# Tuning a nanobody against an SMI1/KNR4 family protein

The starting design is a 124-residue nanobody that meets its target, an SMI1/KNR4 family protein from Eubacteriales, mainly through CDR2 and CDR3. All structures and binding outcomes here are computed, and none is measured.

Target: MKSIEWKRPDKPINREDIAKVEQIFGASFPEDYVNCIQLYHGGKAKPNGVDLNGNVRVFAKLLSFLDDSFYNIVNTYINNKDRFMDGIYPFAIDPGGNYFCFDFRKDKNNPTIVFWNHEIAVNASDYDPEDLKRFSLEEAQERAMEKVCNSFSELLGMLHD

Starting nanobody: QVQLVESGGGLVQAGDSLRVSCAGSGFPFEAHALGWFRQAPGKEREFVASIDNNDFELYADSVRGRFTISRDNAESMMYLQMNSLKPEDTAVYYCAARPPGVGFQRAPKDYDYWGQGTQVTVSS

This is the structural model for those sequences.
Amino acid sequence: MKSIEWKRPDKPINREDIAKVEQIFGASFPEDYVNCIQLYHGGKAKPNGVDLNGNVRVFAKLLSFLDDSFYNIVNTYINNKDRFMDGIYPFAIDPGGNYFCFDFRKDKNNPTIVFWNHEIAVNASDYDPEDLKRFSLEEAQERAMEKVCNSFSELLGMLHD
Amino acid sequence: QVQLVESGGGLVQAGDSLRVSCAGSGFPFEAHALGWFRQAPGKEREFVASIDNNDFELYADSVRGRFTISRDNAESMMYLQMNSLKPEDTAVYYCAARPPGVGFQRAPKDYDYWGQGTQVTVSS
Repeated sequence: MKSIEWKRPDKPINREDIAKVEQIFGASFPEDYVNCIQLYHGGKAKPNGVDLNGNVRVFAKLLSFLDDSFYNIVNTYINNKDRFMDGIYPFAIDPGGNYFCFDFRKDKNNPTIVFWNHEIAVNASDYDPEDLKRFSLEEAQERAMEKVCNSFSELLGMLHD
Repeated sequence: QVQLVESGGGLVQAGDSLRVSCAGSGFPFEAHALGWFRQAPGKEREFVASIDNNDFELYADSVRGRFTISRDNAESMMYLQMNSLKPEDTAVYYCAARPPGVGFQRAPKDYDYWGQGTQVTVSS
């Protein structure tokens, strides 16, 4: 990742460590992400600004593959699983507790990137049964996401001061 | 004896600033994630901010841009700088700590240690 400084990453991991998470998610991570996180998982990006639909979002920190990290990727997924649509897996966090996620729903080999807003995201128990007549749960969960771009490498190319 | 002790609460006017502090003792302070929560009368305790052992800061949307969390591991202190205070910020503010492991930074149930709270009142 040539133009990004990764501040205070966690200790390097190998392909076997990554494969364990892939098995838990039931998804294969794209190679550009895999190459980056082997060295830089848990790292804070500089620059870290992302223009998205007239706003600047912050791509702050890659989630960590270390079991004892406060921002472990598996724990992050499990803690939010009932609010994610199937095929959506978090890989980075912003300062507000929102996530950048891979979206595998249309292409299992080439996931896109979405920004997931925890304040908008809902599960079935959050919904008044009467409100569900207006939207399906899936439509409500879709509203929590904004498409960012088509790949991890493209996302990194978008980062600015 | 694990202790978290908040201080610095008080009565202020809308638009004012206030800094609350939390002193920790009896546990490996620098290895824990630290958090601020608040509870207004008649409401559930809500997440305000957290800071992990690698200084990564997380904020509730209602306070982001106005509040700043920090920690000083050498003094075993955590701080919350609260700027541009609003009447809706009126609450008892609690500091909390959690060890590494499974859990969620915004969930009170995942924090092992709690202070007794300090009152912040913002008049309109």

Numbering runs sequentially along each chain, without an antibody scheme. Substitutions are always in the nanobody, and target residues are marked as such.

Several nanobody side chains gather around target F70 and Y71. CDR2 also reaches target R8 and the P95–G97 loop, while CDR3 meets target N79 and H118. Each candidate is built on the current lead, initially this design, and compared with it.

## 1. A31T + Y59R

A31 in CDR1 grazes target F70, and Y59 in CDR2 makes a backbone hydrogen bond with target P95. What happens when both change?

Result: Predicted binding is much weaker, with no reliable pose. Arginine could make the same backbone bond, so the contacts leave this unexplained.

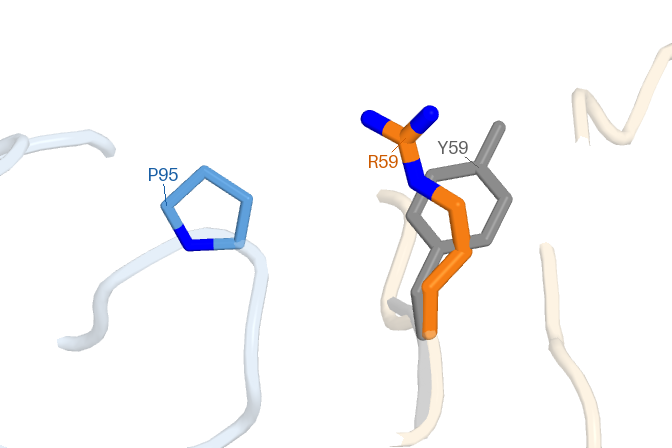
Y59R near target P95, overlaid on the earlier pose, with the old side chain gray, the new one orange and target residues blue. Dashes in these pictures mark polar contacts in a single prediction; the text follows the consensus of the predictions, so the two can differ.

## 2. N54Y + E57W

In CDR2, N54 hydrogen-bonds to target R8, and E57 brushes target P95. How do two aromatics fare here?

Result: The candidate scores far below the lead and has no dependable placement. A lost hydrogen bond or added bulk could be responsible.

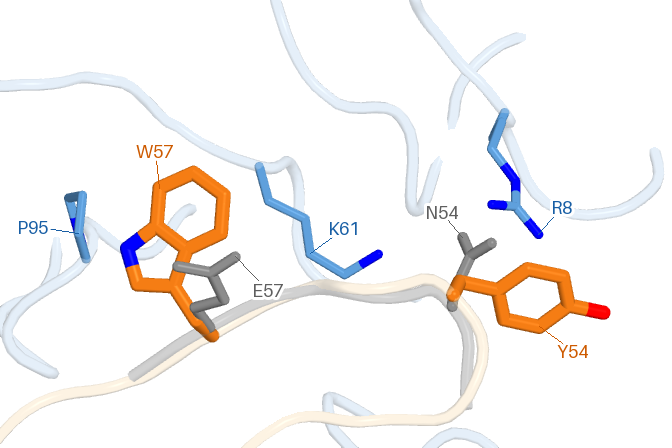
N54Y + E57W overlaid on the earlier pose, with target R8, K61 and P95.

## 3. F56V + G101A

F56 in CDR2 nestles against target K44, A60, K61, Y71 and I93, while G101 in CDR3 skims target N75. What follows from shrinking one and enlarging the other?

Result: Predicted binding is far weaker, and the pose is uncertain. Valine probably cannot fill the ring's space, though G101A may contribute.

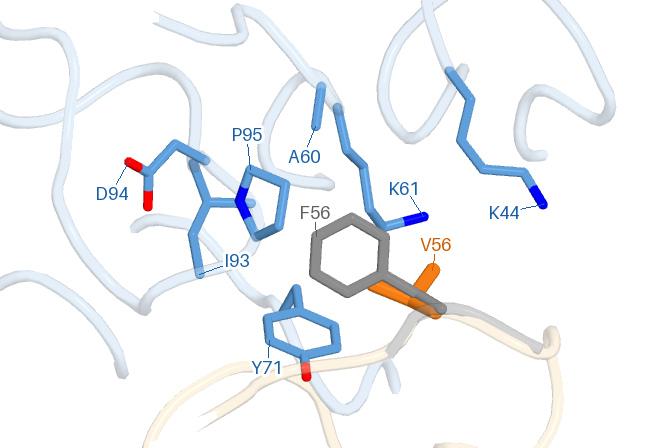
F56V overlaid on the earlier pose, among target K44, A60, K61, Y71 and I93.

## 4. F104N

F104 in CDR3 rests against target N79. How does a small polar side chain compare?

Result: It scores far below the lead, without a trustworthy pose. In this background, the ring may help settle CDR3.

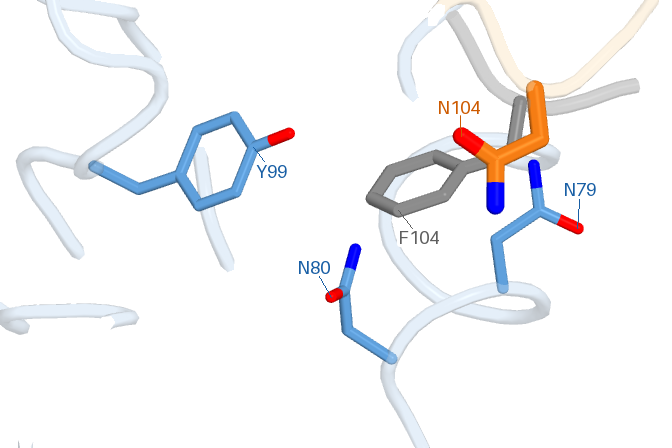
F104N near target N79, N80 and Y99.

## 5. L58Y + V102T

L58 in CDR2 lies along target P95, G96 and G97, and V102 in CDR3 just reaches target N75. What do hydroxyl-bearing replacements do?

Result: The pose becomes unreliable and predicted binding is much weaker. Tyrosine may crowd the loop, or threonine may sacrifice useful nonpolar surface.

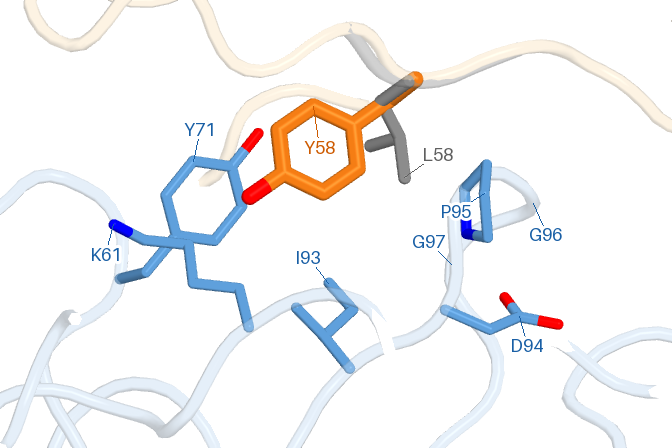
L58Y overlaid on the earlier pose, beside target Y71, I93 and P95–G97.

## 6. D52Y + F104D

D52 in CDR2 sits against target F70 and Y71, and F104 against target N79. What if ring and acid trade places?

Result: This pair scores far below the lead, with no credible pose. Crowding at 52 is plausible, as is a cost from changing 104.

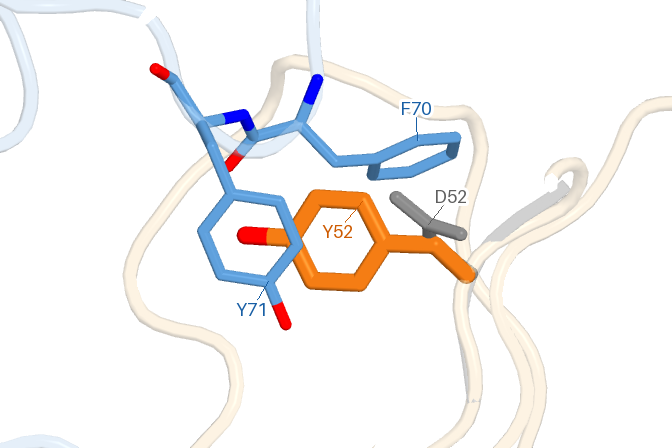
D52Y overlaid on the earlier pose, with target F70 and Y71.

## 7. L58Y + R106L

L58 lines the target's P95–G97 loop. R106 in CDR3 hydrogen-bonds to the target G97 backbone and leans on target H118. How does this pairing fare?

Result: Predicted binding is again much weaker, with no settled pose. Two poor candidates share L58Y, which casts suspicion on it without isolating it.

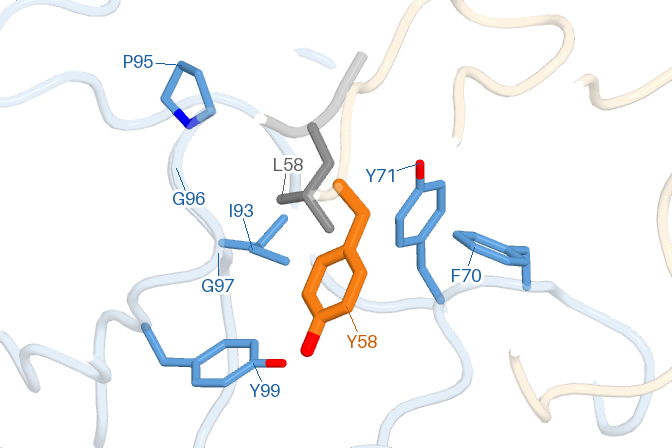
L58Y near target Y71, I93 and P95–G97.

## 8. H32Y + F104N

H32 in CDR1 lightly touches target F70, and F104 contacts target N79. What happens when both are replaced?

Result: The candidate scores above the lead and replaces it. Y32 only grazes target F70, and N104 only grazes target N79. Since F104N alone fared badly, H32Y makes the difference in this background. The contacts do not show why, though tyrosine might support the binding loops.

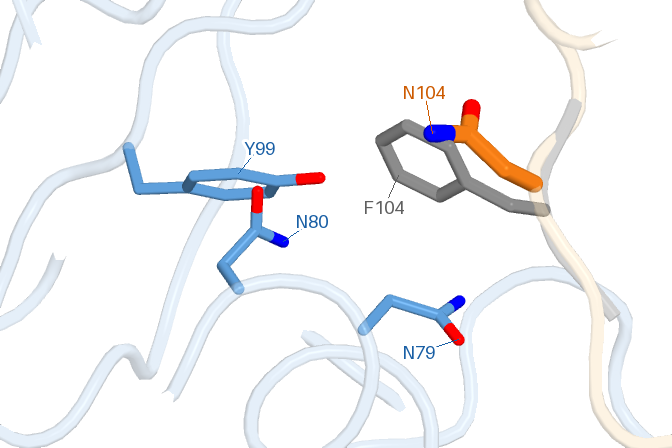
F104N with target N79, N80 and Y99.

## 9. V102I

In the current lead, V102 rests on target N75, part of a helix. What does one more carbon do?

Result: Predicted binding is stronger, and V102I is carried forward. I102 keeps the contact with target N75, and its longer branch probably fits the helix surface more closely.

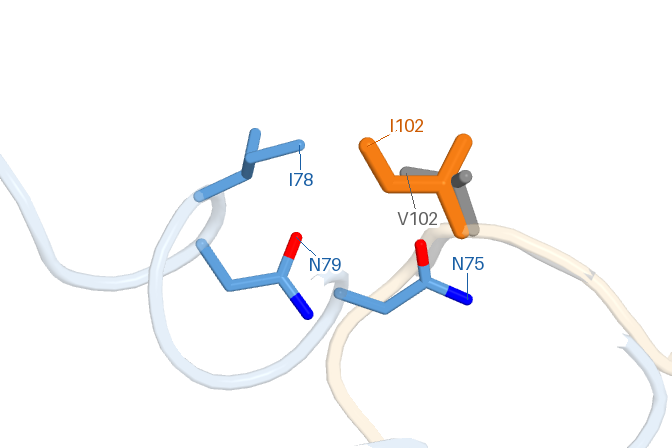
V102I beside target N75, I78 and N79.

## 10. D55Q + P100M

D55 in CDR2 forms a salt bridge with target R8, and P100 in CDR3 lies against target D68 and F70. How do longer, neutral side chains compare?

Result: They score far below the lead and give no reliable pose. Losing the charge pair or accommodating methionine could each be costly.

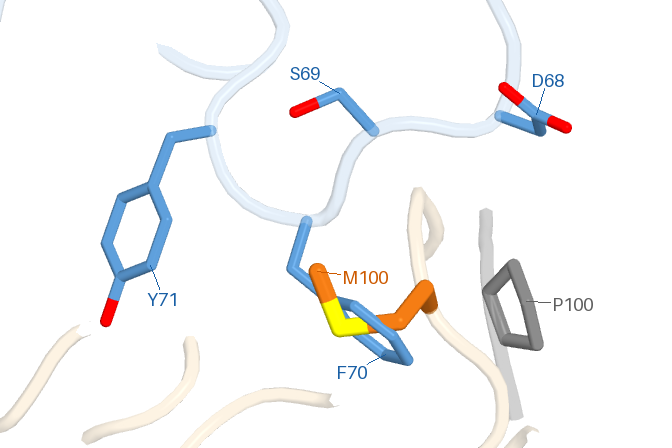
P100M overlaid on the earlier pose, near target D68, S69, F70 and Y71.

## 11. E57W + R106H

E57 skims target P95. R106 now hydrogen-bonds to the target G96 backbone and still touches target H118. What do rings do at these positions?

Result: Predicted binding is far weaker, and placement is uncertain. E57W has appeared in two poor candidates, so its bulk is a suspect, but R106H may also matter.

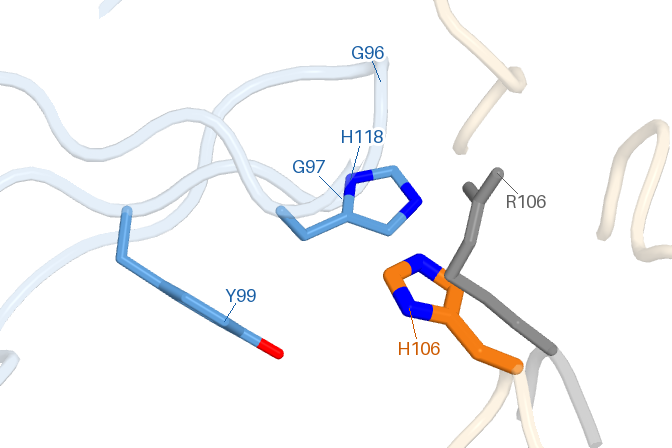
R106H near target G96, G97, Y99 and H118.

## 12. A33M + R106L

A33 in CDR1 contacts target F70, while R106 meets target G96 and H118. What comes of two hydrophobic replacements?

Result: Predicted binding is stronger, making this the current lead. M33 reaches both target F70 and Y71, and L106 keeps target H118 without the hydrogen bond. L58 gains target Y71 and I93 but leaves target G96, framework R64 meets target P95, and N54 loses a bond to the target R8 backbone.

Better nonpolar packing probably outweighs the lost bonds, though neither substitution earns sole credit. R106L is evidently tolerable in this setting.

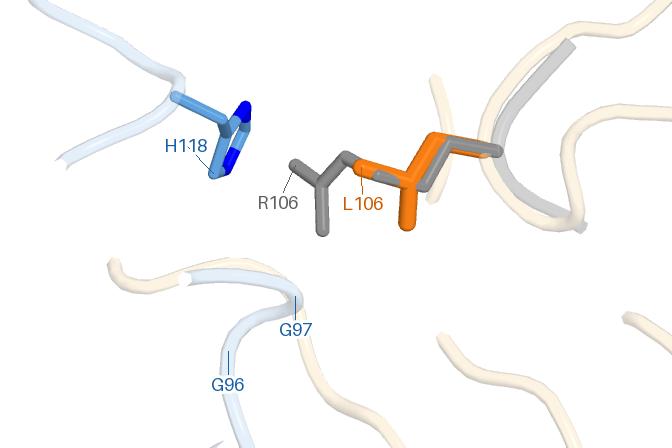
R106L with target G96, G97 and H118.

## 13. P99G

P99 in CDR3 makes only glancing contact with target F70. What if rigid proline becomes flexible glycine?

Result: The candidate scores about level with the lead, so P99 stays. G99 makes similarly faint contact, suggesting that the proline ring contributes little.

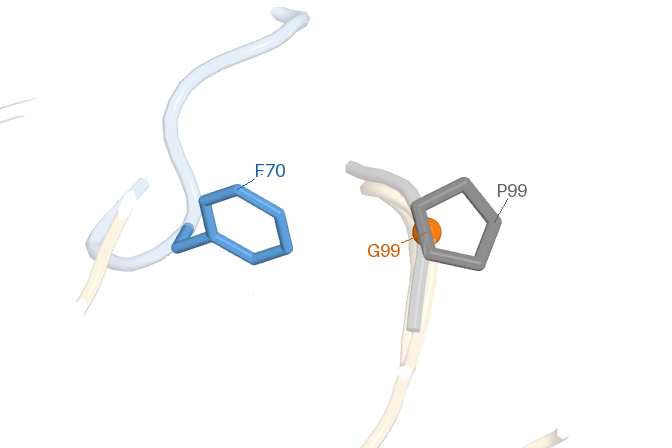
P99G near target F70.

## 14. N54R + P100V

N54 now only brushes target R8 and D10, while P100 rests on target D68 and F70. How do arginine and valine compare?

Result: Together they score above the lead, and both are kept. R54 forms a salt bridge with target D10 and hydrogen bonds with target R8, involving backbone atoms, despite the nearby like charge. V100 adds target S69 to its contacts, while R98 eases away from target F70. Either the polar network or the wider packing could explain the gain.

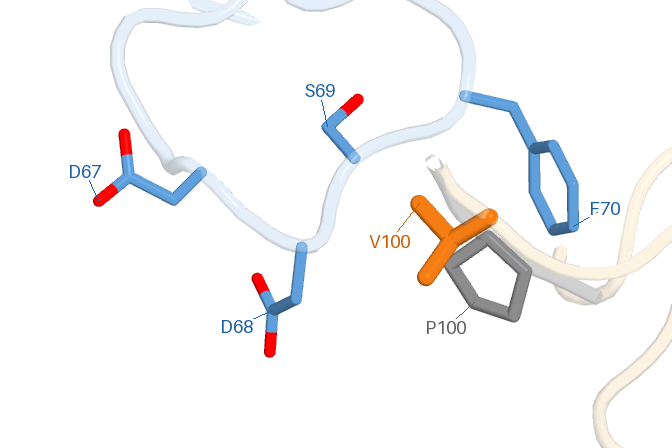
P100V beside target D67, D68, S69 and F70.

## 15. F56S + E57D

F56 occupies the patch around target Y71 and I93, and E57 grazes target P95. What does shortening both do?

Result: Predicted binding is much weaker, with no dependable pose. As with valine, a smaller residue at 56 probably leaves a gap, although neither replacement was tested alone.

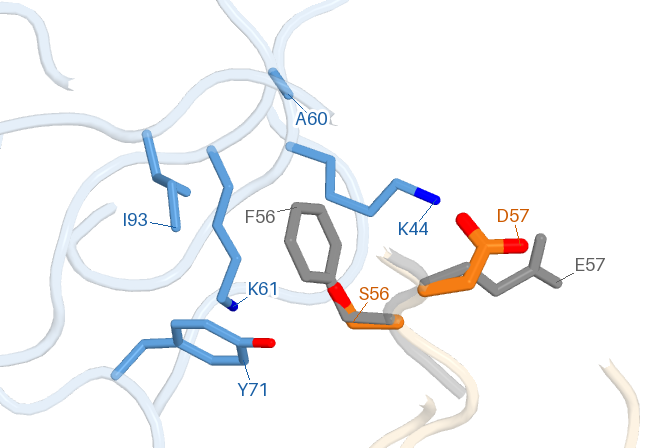
F56S + E57D overlaid on the earlier pose, with target K44, A60, K61, Y71 and I93.

## 16. S50L + R98Y

S50 in CDR2 lightly contacts target Y71, as R98 in CDR3 does target F70. How do leucine and tyrosine fare beside these rings?

Result: The pair scores far below the lead, and its pose is unreliable. The faint contacts do not explain this, but the substitutions may disturb the nanobody's own loop packing.

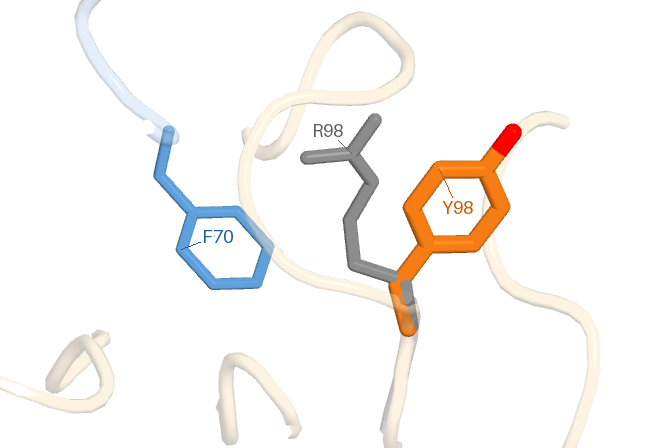
R98Y overlaid on the earlier pose, near target F70.

## 17. Y32F

Y32 just touches target F70. What happens without its hydroxyl?

Result: Predicted binding is far weaker, with no trustworthy pose. The hydroxyl appears to matter, perhaps by holding the loops in shape, but no target contact accounts for it.

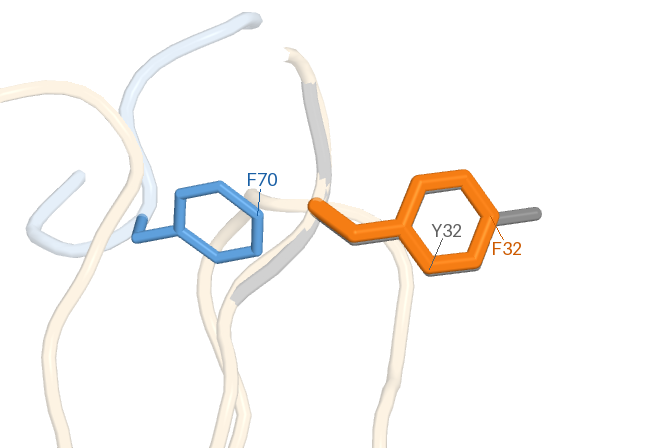
Y32F overlaid on the earlier pose, near target F70.

## What the predictions favor

The best design is candidate 14, carrying H32Y + A33M + N54R + P100V + V102I + F104N + R106L. Its predicted binding is far stronger than the start's, and its interface is confidently modelled.

Final nanobody: QVQLVESGGGLVQAGDSLRVSCAGSGFPFEAYMLGWFRQAPGKEREFVASIDNRDFELYADSVRGRFTISRDNAESMMYLQMNSLKPEDTAVYYCAARPVGIGNQLAPKDYDYWGQGTQVTVSS

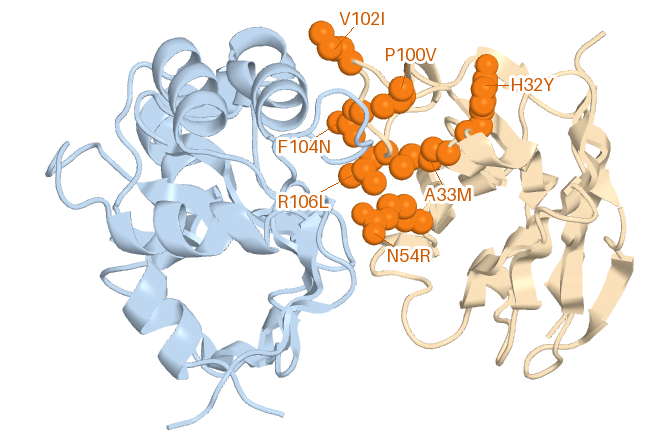
The final complex, with the target pale blue, the nanobody pale orange and side chains that differ from the start as orange spheres.

The predictions favor close packing around target F70 and Y71, supplied by nonpolar M33 and V100 alongside compact D52 and N53. They favor a large ring at nanobody position 56 and leucine at 58, both reaching target Y71 and I93. Position 32 prefers tyrosine despite its slight contact.

At the edges, branched nonpolar side chains suit nanobody position 102, against target N75 and I78, and position 106, against target H118. A long, positive side chain at 54 reaches target D10 and R8. Backbone hydrogen bonds link Y59 to target P95 and G103 to target N79.

The predictions discourage removing the Y32 hydroxyl or introducing F104N without Y32. With less certainty, because the substitutions came in pairs, they also discourage shrinking F56 or placing bulky aromatics at 52, 54, 57 or 58.